Q: The target is the ATP synthase epsilon chain from Dermabacter: MSAMKVNFVSAEGSIWEGEAEYVSVFAIDGAMGIMAGMEPHLALLSEGPVVITEVGGAKHEFQVTGGFCSVDAEVVNVVADEVLTEEAAREAALARSTPSSELEGEAETD

The starting binder is an antibody Fv: VH: EVQLVQSGAEVKKPGSSVKVSCKASGGSSRSSGNSWVRQAPGQGLEWMGGINLYYGNANYAQKFQGRVTITADESTSTAYMELSSLRSEDTAVYYCARKFHIGNRIFGSWGQGTLVTVSS VL: NFMLTQPHSVSESPGKTVTISCTRSSGIILGGSVYWYQQRPGSAPTTVIYRGNQRPSGVPDRFSGSIDSSSNSASLTISGLKTEDEADYYCQSIDMEKVAKVFGGGTKLTVL

Structure prediction before any mutation:
């Protein structure tokens, strides 16, 4: 198993640090997977998930509003503009959705 | 509207420490980060470091590594910056700044600034 | 390390348009990381642009931000210039290698 050193930060503080075998980010042109052996790379992130898979398989999922990801020499830096708490991420997702009162009534009781 | 209120001005001797506080009024729990930025008289803005209030880890500018400690008390929505081994060059206005997330929009706020004067 | 270079000063007449540049010295400027701040004398900075081109609530739409990848720069444009726009303006971006905020040197805008 190949490991990468991951630094997941916002410009205001550290979010997660450790060793990972896989990192998934949501770049502006689609989801992107990062693993050991990648060429040096820089990606602009859109709003979406960052998923870190530790060595050993444990997964950590975060929601960001945007950011950047750099990979160089088996070091992955993910710099988020804002990292949402789970509750804030849920609220933001609902705010982007079509108002649900009409749909909710149709789906509920039959 | 969220306001950041900082502790008052301080006059310090060289070699001492100063601790500046920054409290958010209005109580937004969705803000995740707090930056500390200073401005020496007649100079530009200089980032010192920051902390994520929910995840609890601080990040420091290399220039200040070893002299600055940034902490937070999430329960009071207060961030702190302590600068040790003060020198006359540390005379500056110290600002805190936060980004707030309300729905899918981001808002920024700056504290009023805290003047720290280091003189013998 | 990289630097963000801004002109030391710019000036323009009321009603006109001014553009303040912010050029990154090495590595690619990433518009999603660029912020612009206004600071009037004796006051704390206020954010006028975030994430390259977004305006916070309360910032007039005559303030706009843009990225020019060919010159590796960000720009703040103020149209319909007013005397209250006279201030210092700072750009800010993120050094991905050091994981740190970097400020430009600031631009003094004079409205004549």
């Amino acid at each position: 198993m190949s490991a990468m050193k991951v630094n997941f930060v916002s410009a205001e503080g550290s979010i997660w640090e450790g060793e990972a075998e896989y990192v998934s980010v949501f770049a502006i042109d689609g989801a992107m997977g990062i693993m050991a052996g990648m060429e040096p790379h820089l990606a602009l992130l859109s709003e979406g998930p960052v998923v870190i898979t530790e060595v050993g398989g444990a997964k950590h999922e975060f929601q960001v509003t945007g950011g950047f990801c750099s990979v160089d020499a088996e070091v992955v830096n993910v710099v988020a503009d804002e990292v949402l708490t789970e509750e804030a991420a849920r609220e933001a997702a609902l705010a982007r959705s079509t108002p649900s009162s009409e749909l909710e009534g149709e789906a509920e009781t039959d | 509207e969220v306001q950041l209120v900082q502790s008052g001005a301080e006059v310090k001797k060289p070699g001492s420490s100063v601790k500046v506080s920054c409290k958010a009024s209005g109580g937004s729990s969705r803000s995740s980060g707090n930056s500390w930025v200073r401005q020496a008289p007649g100079q530009g803005l200089e980032w010192m470091g920051g902390i994520n209030l929910y995840y609890g880890n601080a990040n420091y500018a290399q220039k200040f590594q070893g002299r600055v400690t940034i902490t937070a008390d999430e329960s009071t929505s207060t961030a702190y910056m302590e600068l040790s081994s003060l020198r006359s060059e540390d005379t500056a206005v110290y600002y805190c700044a936060r980004k707030f997330h309300i729905g899918n929009r981001i808002f920024g706020s700056w504290g009023q600034g805290t003047l720290v004067t280091v003189s013998s | 390390n990289f630097m963000l270079t801004q002109p030391h000063s710019v000036s323009e007449s009321p009603g006109k348009t001014v553009t303040i540049s912010c050029t990154r010295s090495s590595g690619i400027i990433l518009g999603g990381s660029v912020y612009w701040y206004q600071q009037r004398p004796g006051s704390a900075p206020t954010t006028v642009i975030y994430r390259g081109n977004q305006r916070p609530s309360g910032v007039p739409d005559r303030f706009s931000g843009s990225i020019d990848s060919s010159s590796n720069s960000a720009s703040l444009t103020i149209s319909g210039l007013k005397t209250e726009d006279e201030a210092d303006y700072y750009c800010q971006s993120i050094d991905m290698e050091k994981v740190a905020k970097v400020f430009g040197g600031g631009t003094k805008l004079t409205v004549l």

Where do they meet?

A: The Fv covers target strands and loops around V9–I15, F62–F68 and V79–T85, plus the helix bearing E91. Binder residues are marked HC or LC, for heavy or light chain, and numbered sequentially along each; unmarked residues are the target's. All structures and outcomes here are computed, not measured.

Q: HC R30 lies against A88 and forms a salt bridge with E91, while HC I51 shares a backbone hydrogen bond with E12. How would HC R30F/I51L change engagement?

A: It greatly weakens predicted engagement, leaving no reliable pose. Losing the charge pair may matter, but neither mutation is tested alone.

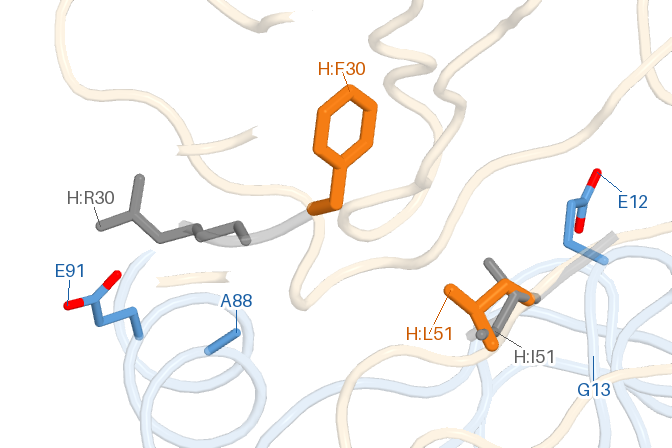
HC R30F/I51L is overlaid on the earlier pose near E12 and E91, with old side chains gray, new ones orange and target residues blue. Throughout, dashed lines are the polar contacts of just the one model drawn; only those that persist from model to model count as bonds in the text.

Q: HC N59 rests on G13. Is HC N59D going to bind worse?

A: Yes, far worse in the prediction, with its placement uncertain. The added negative charge may repel nearby E12.

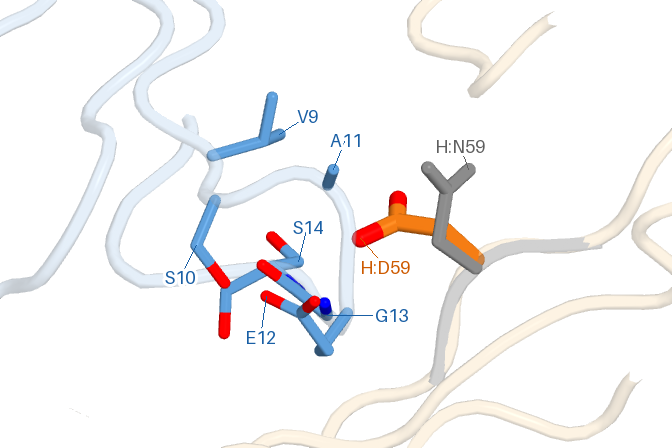
HC N59D is overlaid near A11, E12 and G13.

Q: Besides HC R30, this variant changes HC Y55, which contacts I15, F62 and V83 and hydrogen-bonds to the L84 backbone. Judge HC R30H/Y55D: does binding drop?

A: Yes, predicted binding drops steeply, and no clear pose emerges. Aspartate probably suits that hydrophobic patch poorly, though losing the arginine could also contribute.

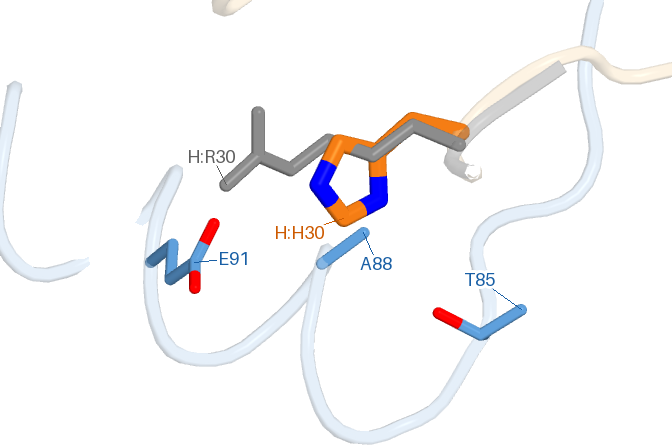
HC R30H is overlaid near T85, A88 and E91.

Q: HC G50 only grazes E12. How does HC G50H stack up against the incumbent, the best design so far?

A: It is predicted far behind, without a dependable pose. There may be no room for a ring in glycine's place.

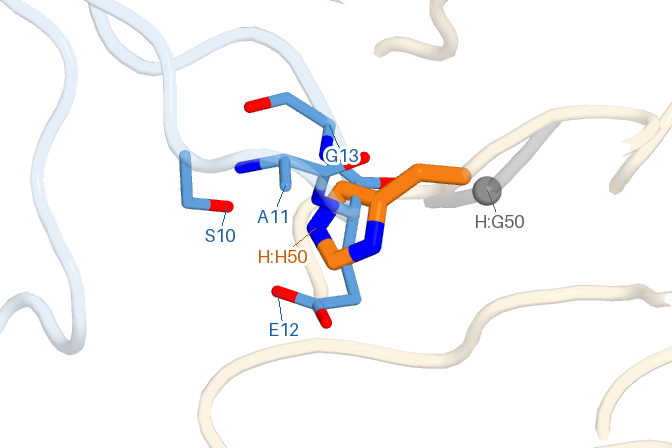
HC G50H is overlaid near A11 and E12.

Q: LC V99 touches V9. If we introduce LC V99Y, should we expect improvement?

A: No, expect no meaningful change. Tyrosine reaches both V9 and V79, so the position seems to tolerate bulk without rewarding it. Valine stays.

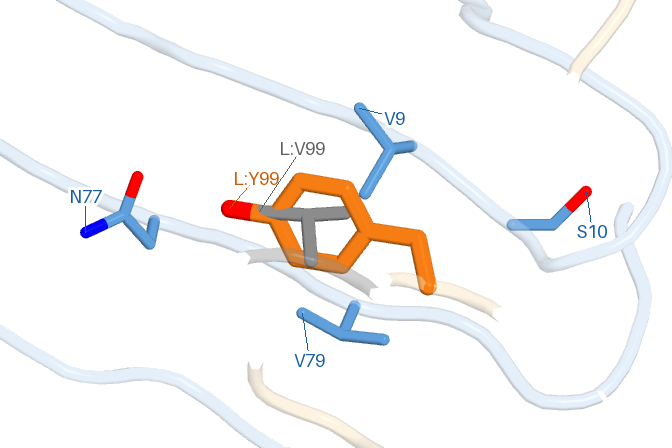
LC V99Y is shown with V9 and V79.

Q: HC I51 has its backbone bond to E12, and HC N52 leans on I15. Is binding diminished in HC I51L/N52I?

A: Yes, predicted binding is diminished, and the new contacts are uncertain. Both variants containing HC I51L fall behind, but each has a second mutation that could be responsible.

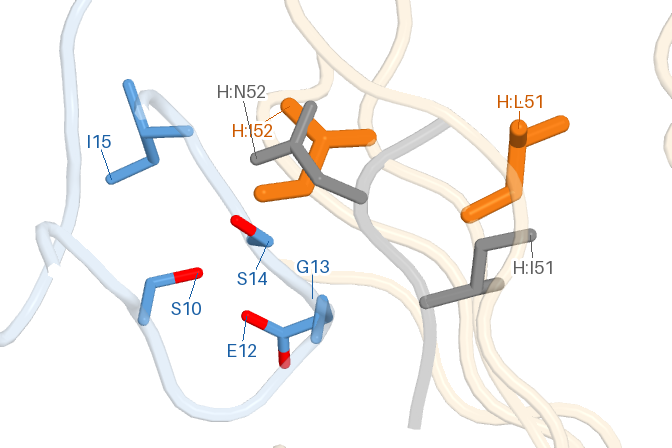
HC I51L/N52I is shown with E12 and I15.

Q: HC S32 hydrogen-bonds to E82, and HC Y54 covers T85. How would HC S32K/Y54I change engagement?

A: Modelled engagement weakens sharply, with no trustworthy pose. Lysine may be too long for serine's place, or the aromatic ring may be missed.

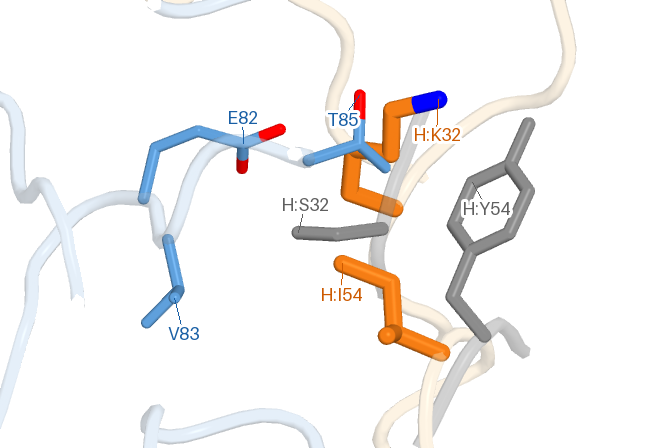
HC S32K/Y54I is overlaid near E82 and T85.

Q: HC S31 has no consistent contact, and HC G103 brushes A92. Is HC S31K/G103F going to bind worse?

A: Yes, it is predicted to be much worse and cannot be placed reliably. Phenylalanine might crowd the target helix, though the lysine's share is unknown.

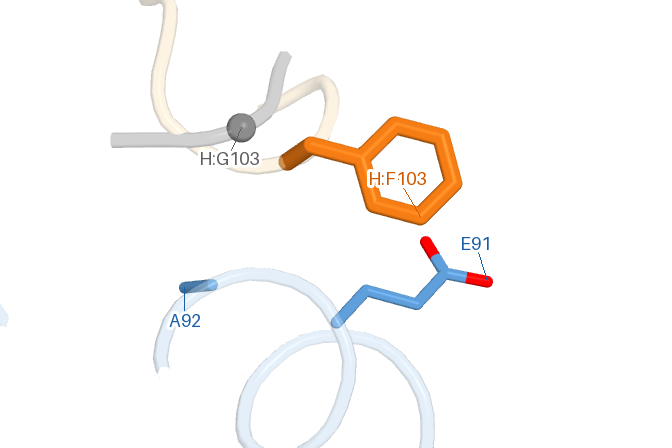
HC G103F is overlaid near E91 and A92.

Q: LC L30 sits against F68. Judge LC L30R: does binding drop?

A: No, predicted binding climbs greatly, making this the incumbent. Arginine keeps F68, adds L44 and forms a salt bridge with D81, probably helping because its long stem packs while its tip pairs with the acid. Elsewhere, LC Y35 and LC R51 gain bonds to E82, while HC K99 gives up its D81 bridge.

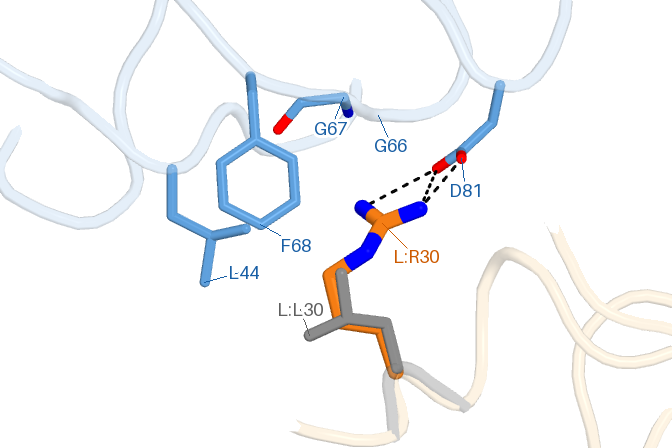
LC L30R is shown with L44, F68 and D81, the old binder overlaid on the new pose.

Q: LC R30 now holds L44, F68 and D81. How does LC R30S stack up against the incumbent?

A: Far behind on predicted binding. Serine makes no lasting contact, the pose shifts, and LC R51 loses its E82 bridge. With leucine also behind arginine, both reach and charge appear useful here.

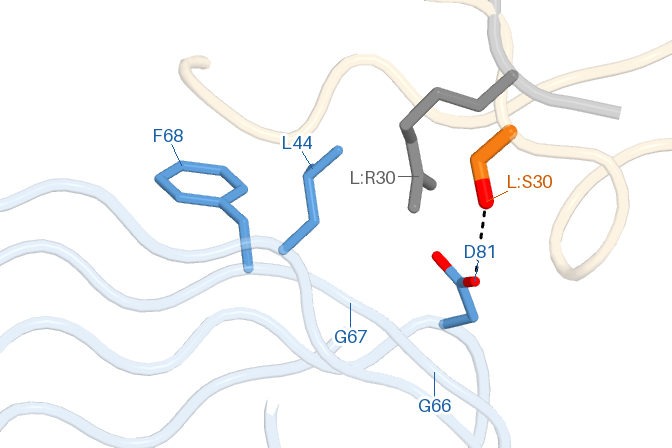
LC R30S is shown with L44, F68 and D81.

Q: HC N104 has no regular partner, and LC G32 skims D81. With HC N104F/LC G32Q, should we expect improvement?

A: Yes, improvement is expected, and both mutations carry forward. Phenylalanine nestles among E47, T65, L84 and A92, while glutamine hydrogen-bonds to the T65 backbone. Filling unused space plausibly helps, although this pair alone cannot divide the credit.

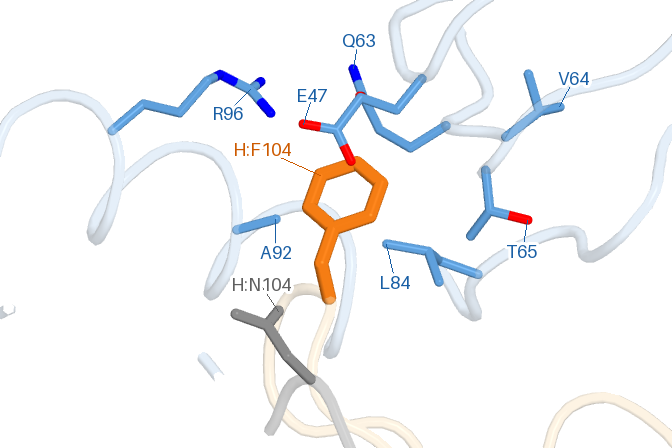
HC N104F is shown with E47, T65, L84 and A92.

Q: HC H101 now hydrogen-bonds to E82 and touches L84. Is binding diminished in HC H101I?

A: Yes, computed binding is diminished. Isoleucine keeps L84 and adds A88, but cannot make the hydrogen bond, and LC R51 switches from E82 to E47. Extra hydrophobic contact apparently fails to compensate for the disturbed polar network.

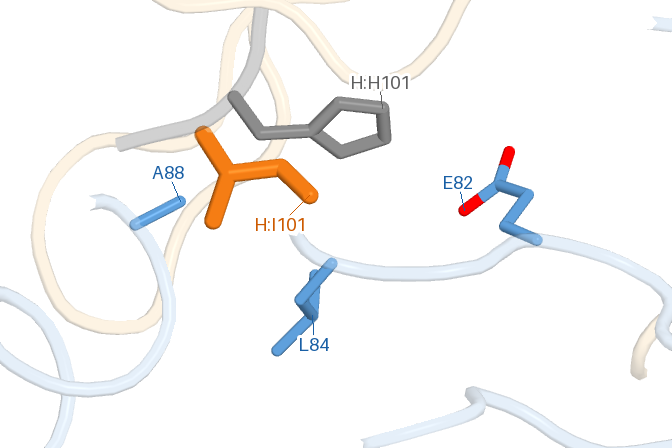
HC H101I is shown with E82, L84 and A88.

Q: LC Y50, in the framework, has no stable contact, while LC R51 touches T65 and pairs with E82. How would LC Y50L/R51P change engagement?

A: Predicted engagement weakens greatly. Neither new residue holds the target, and the bonds from LC R30 to D81 and LC Q32 to T65 disappear. Proline removes a charge and may distort the loop, but the framework mutation could matter too.

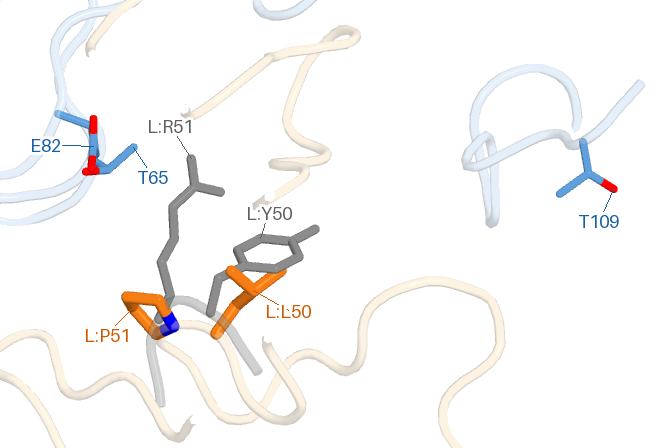
LC Y50L/R51P is shown with T65 and E82.

Q: HC I106 now only just reaches E82. Is HC I106L going to bind worse?

A: No, it is predicted to bind better and becomes the incumbent. Leucine also just grazes E82, so its own contacts do not explain the gain. It may adjust the loop: HC F104 adds Q63 and HC K99 meets E12, although LC Q32 loses its T65 bond.

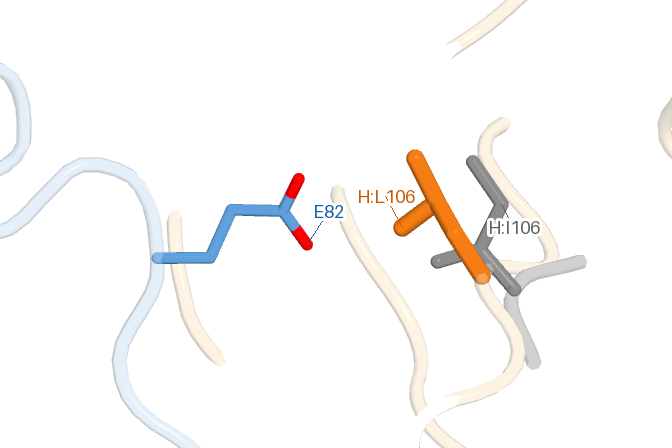
HC I106L is shown with E82.

Q: HC F104 contacts E47, Q63, T65, L84 and A92. Judge the reversion HC F104N: does binding drop?

A: Yes, modelled binding drops sharply. Asparagine merely brushes A92 and A95. This single mutation isolates phenylalanine's value, which probably comes from the surface its ring buries.

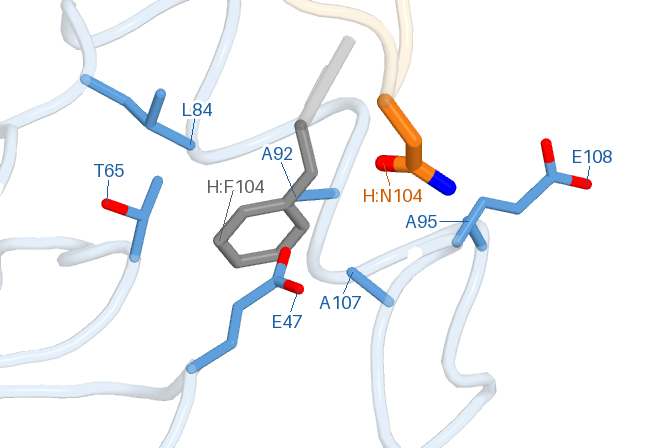
HC F104N is shown with E47, T65, L84 and A92.

Q: HC I102 lightly touches E91, and LC R51 still meets T65 and E82. How does HC I102R/LC R51K stack up against the incumbent?

A: Far behind, by prediction. The new arginine lies against E91 while HC R30 loses its bridge there, and lysine pairs with E47 instead of E82. HC Y54 and HC Y55 lose contacts too. Either mutation could be upsetting existing charge pairs.

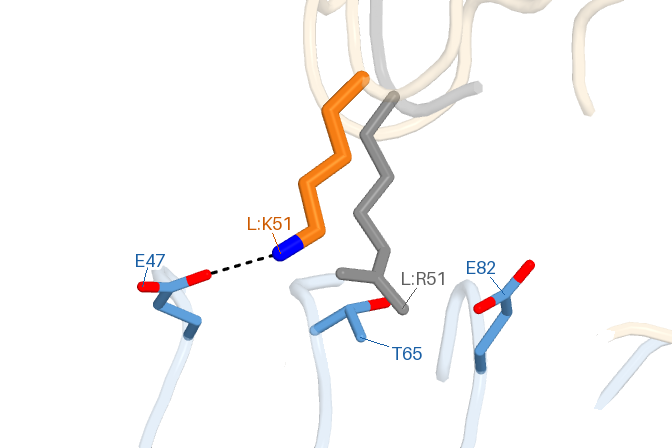
LC R51K is shown with E47, T65 and E82.

Q: HC S29 grazes E87. If we introduce HC S29R, should we expect improvement?

A: No, expect about the same binding, so the incumbent stays. LC Q32 regains its T65 bond, but arginine only skims T85 and E87, perhaps sitting too far out to form a salt bridge.

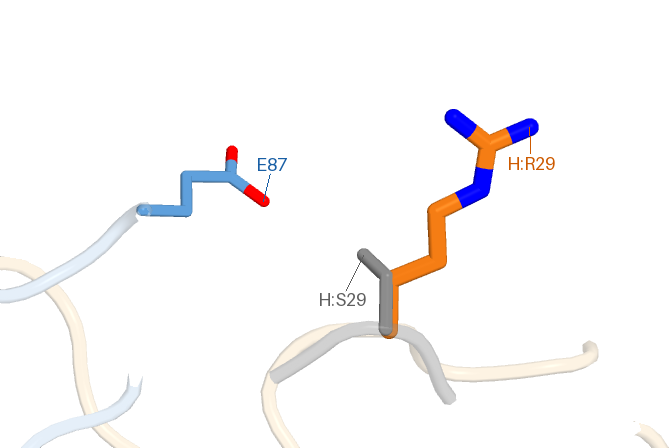
HC S29R is shown with E87.

Q: Which design is best overall?

A: The one carrying HC N104F/I106L and LC L30R/G32Q, predicted to bind far better than the start, with a confidently modelled interface: VH: EVQLVQSGAEVKKPGSSVKVSCKASGGSSRSSGNSWVRQAPGQGLEWMGGINLYYGNANYAQKFQGRVTITADESTSTAYMELSSLRSEDTAVYYCARKFHIGFRLFGSWGQGTLVTVSS VL: NFMLTQPHSVSESPGKTVTISCTRSSGIIRGQSVYWYQQRPGSAPTTVIYRGNQRPSGVPDRFSGSIDSSSNSASLTISGLKTEDEADYYCQSIDMEKVAKVFGGGTKLTVL

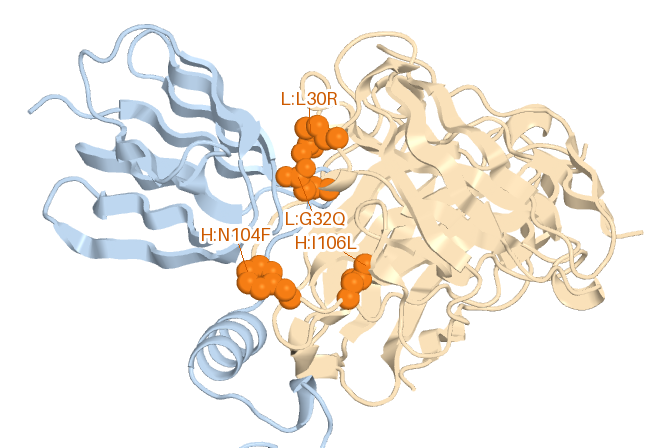
The final complex has the target pale blue, the binder pale orange and side chains that differ from the start as orange spheres.

Q: What does this target want from a binder?

A: The predictions favor well-placed partners for its acids, alongside aromatic packing. The clearest cases are arginine at LC 30, pairing with D81, and phenylalanine at HC 104, among T65, L84 and A92. They also prefer histidine to isoleucine at HC 101, and leucine to isoleucine at HC 106. The separate worth of LC Q32 is unknown.

They favor keeping LC R51 on E82, HC R30 on E87 and E91, HC Y54 on T85, and HC Y55 on the hydrophobic patch, though that evidence comes from paired mutations. HC K99 and LC K101, never varied, bridge to E12 in the final model.

They disfavor an acid at HC 59, a bulky ring at HC 50, and small polar residues at LC 30 or HC 104. Positive charge is not enough on this acidic surface: it appears to help where it reaches a partner and fits the surrounding network.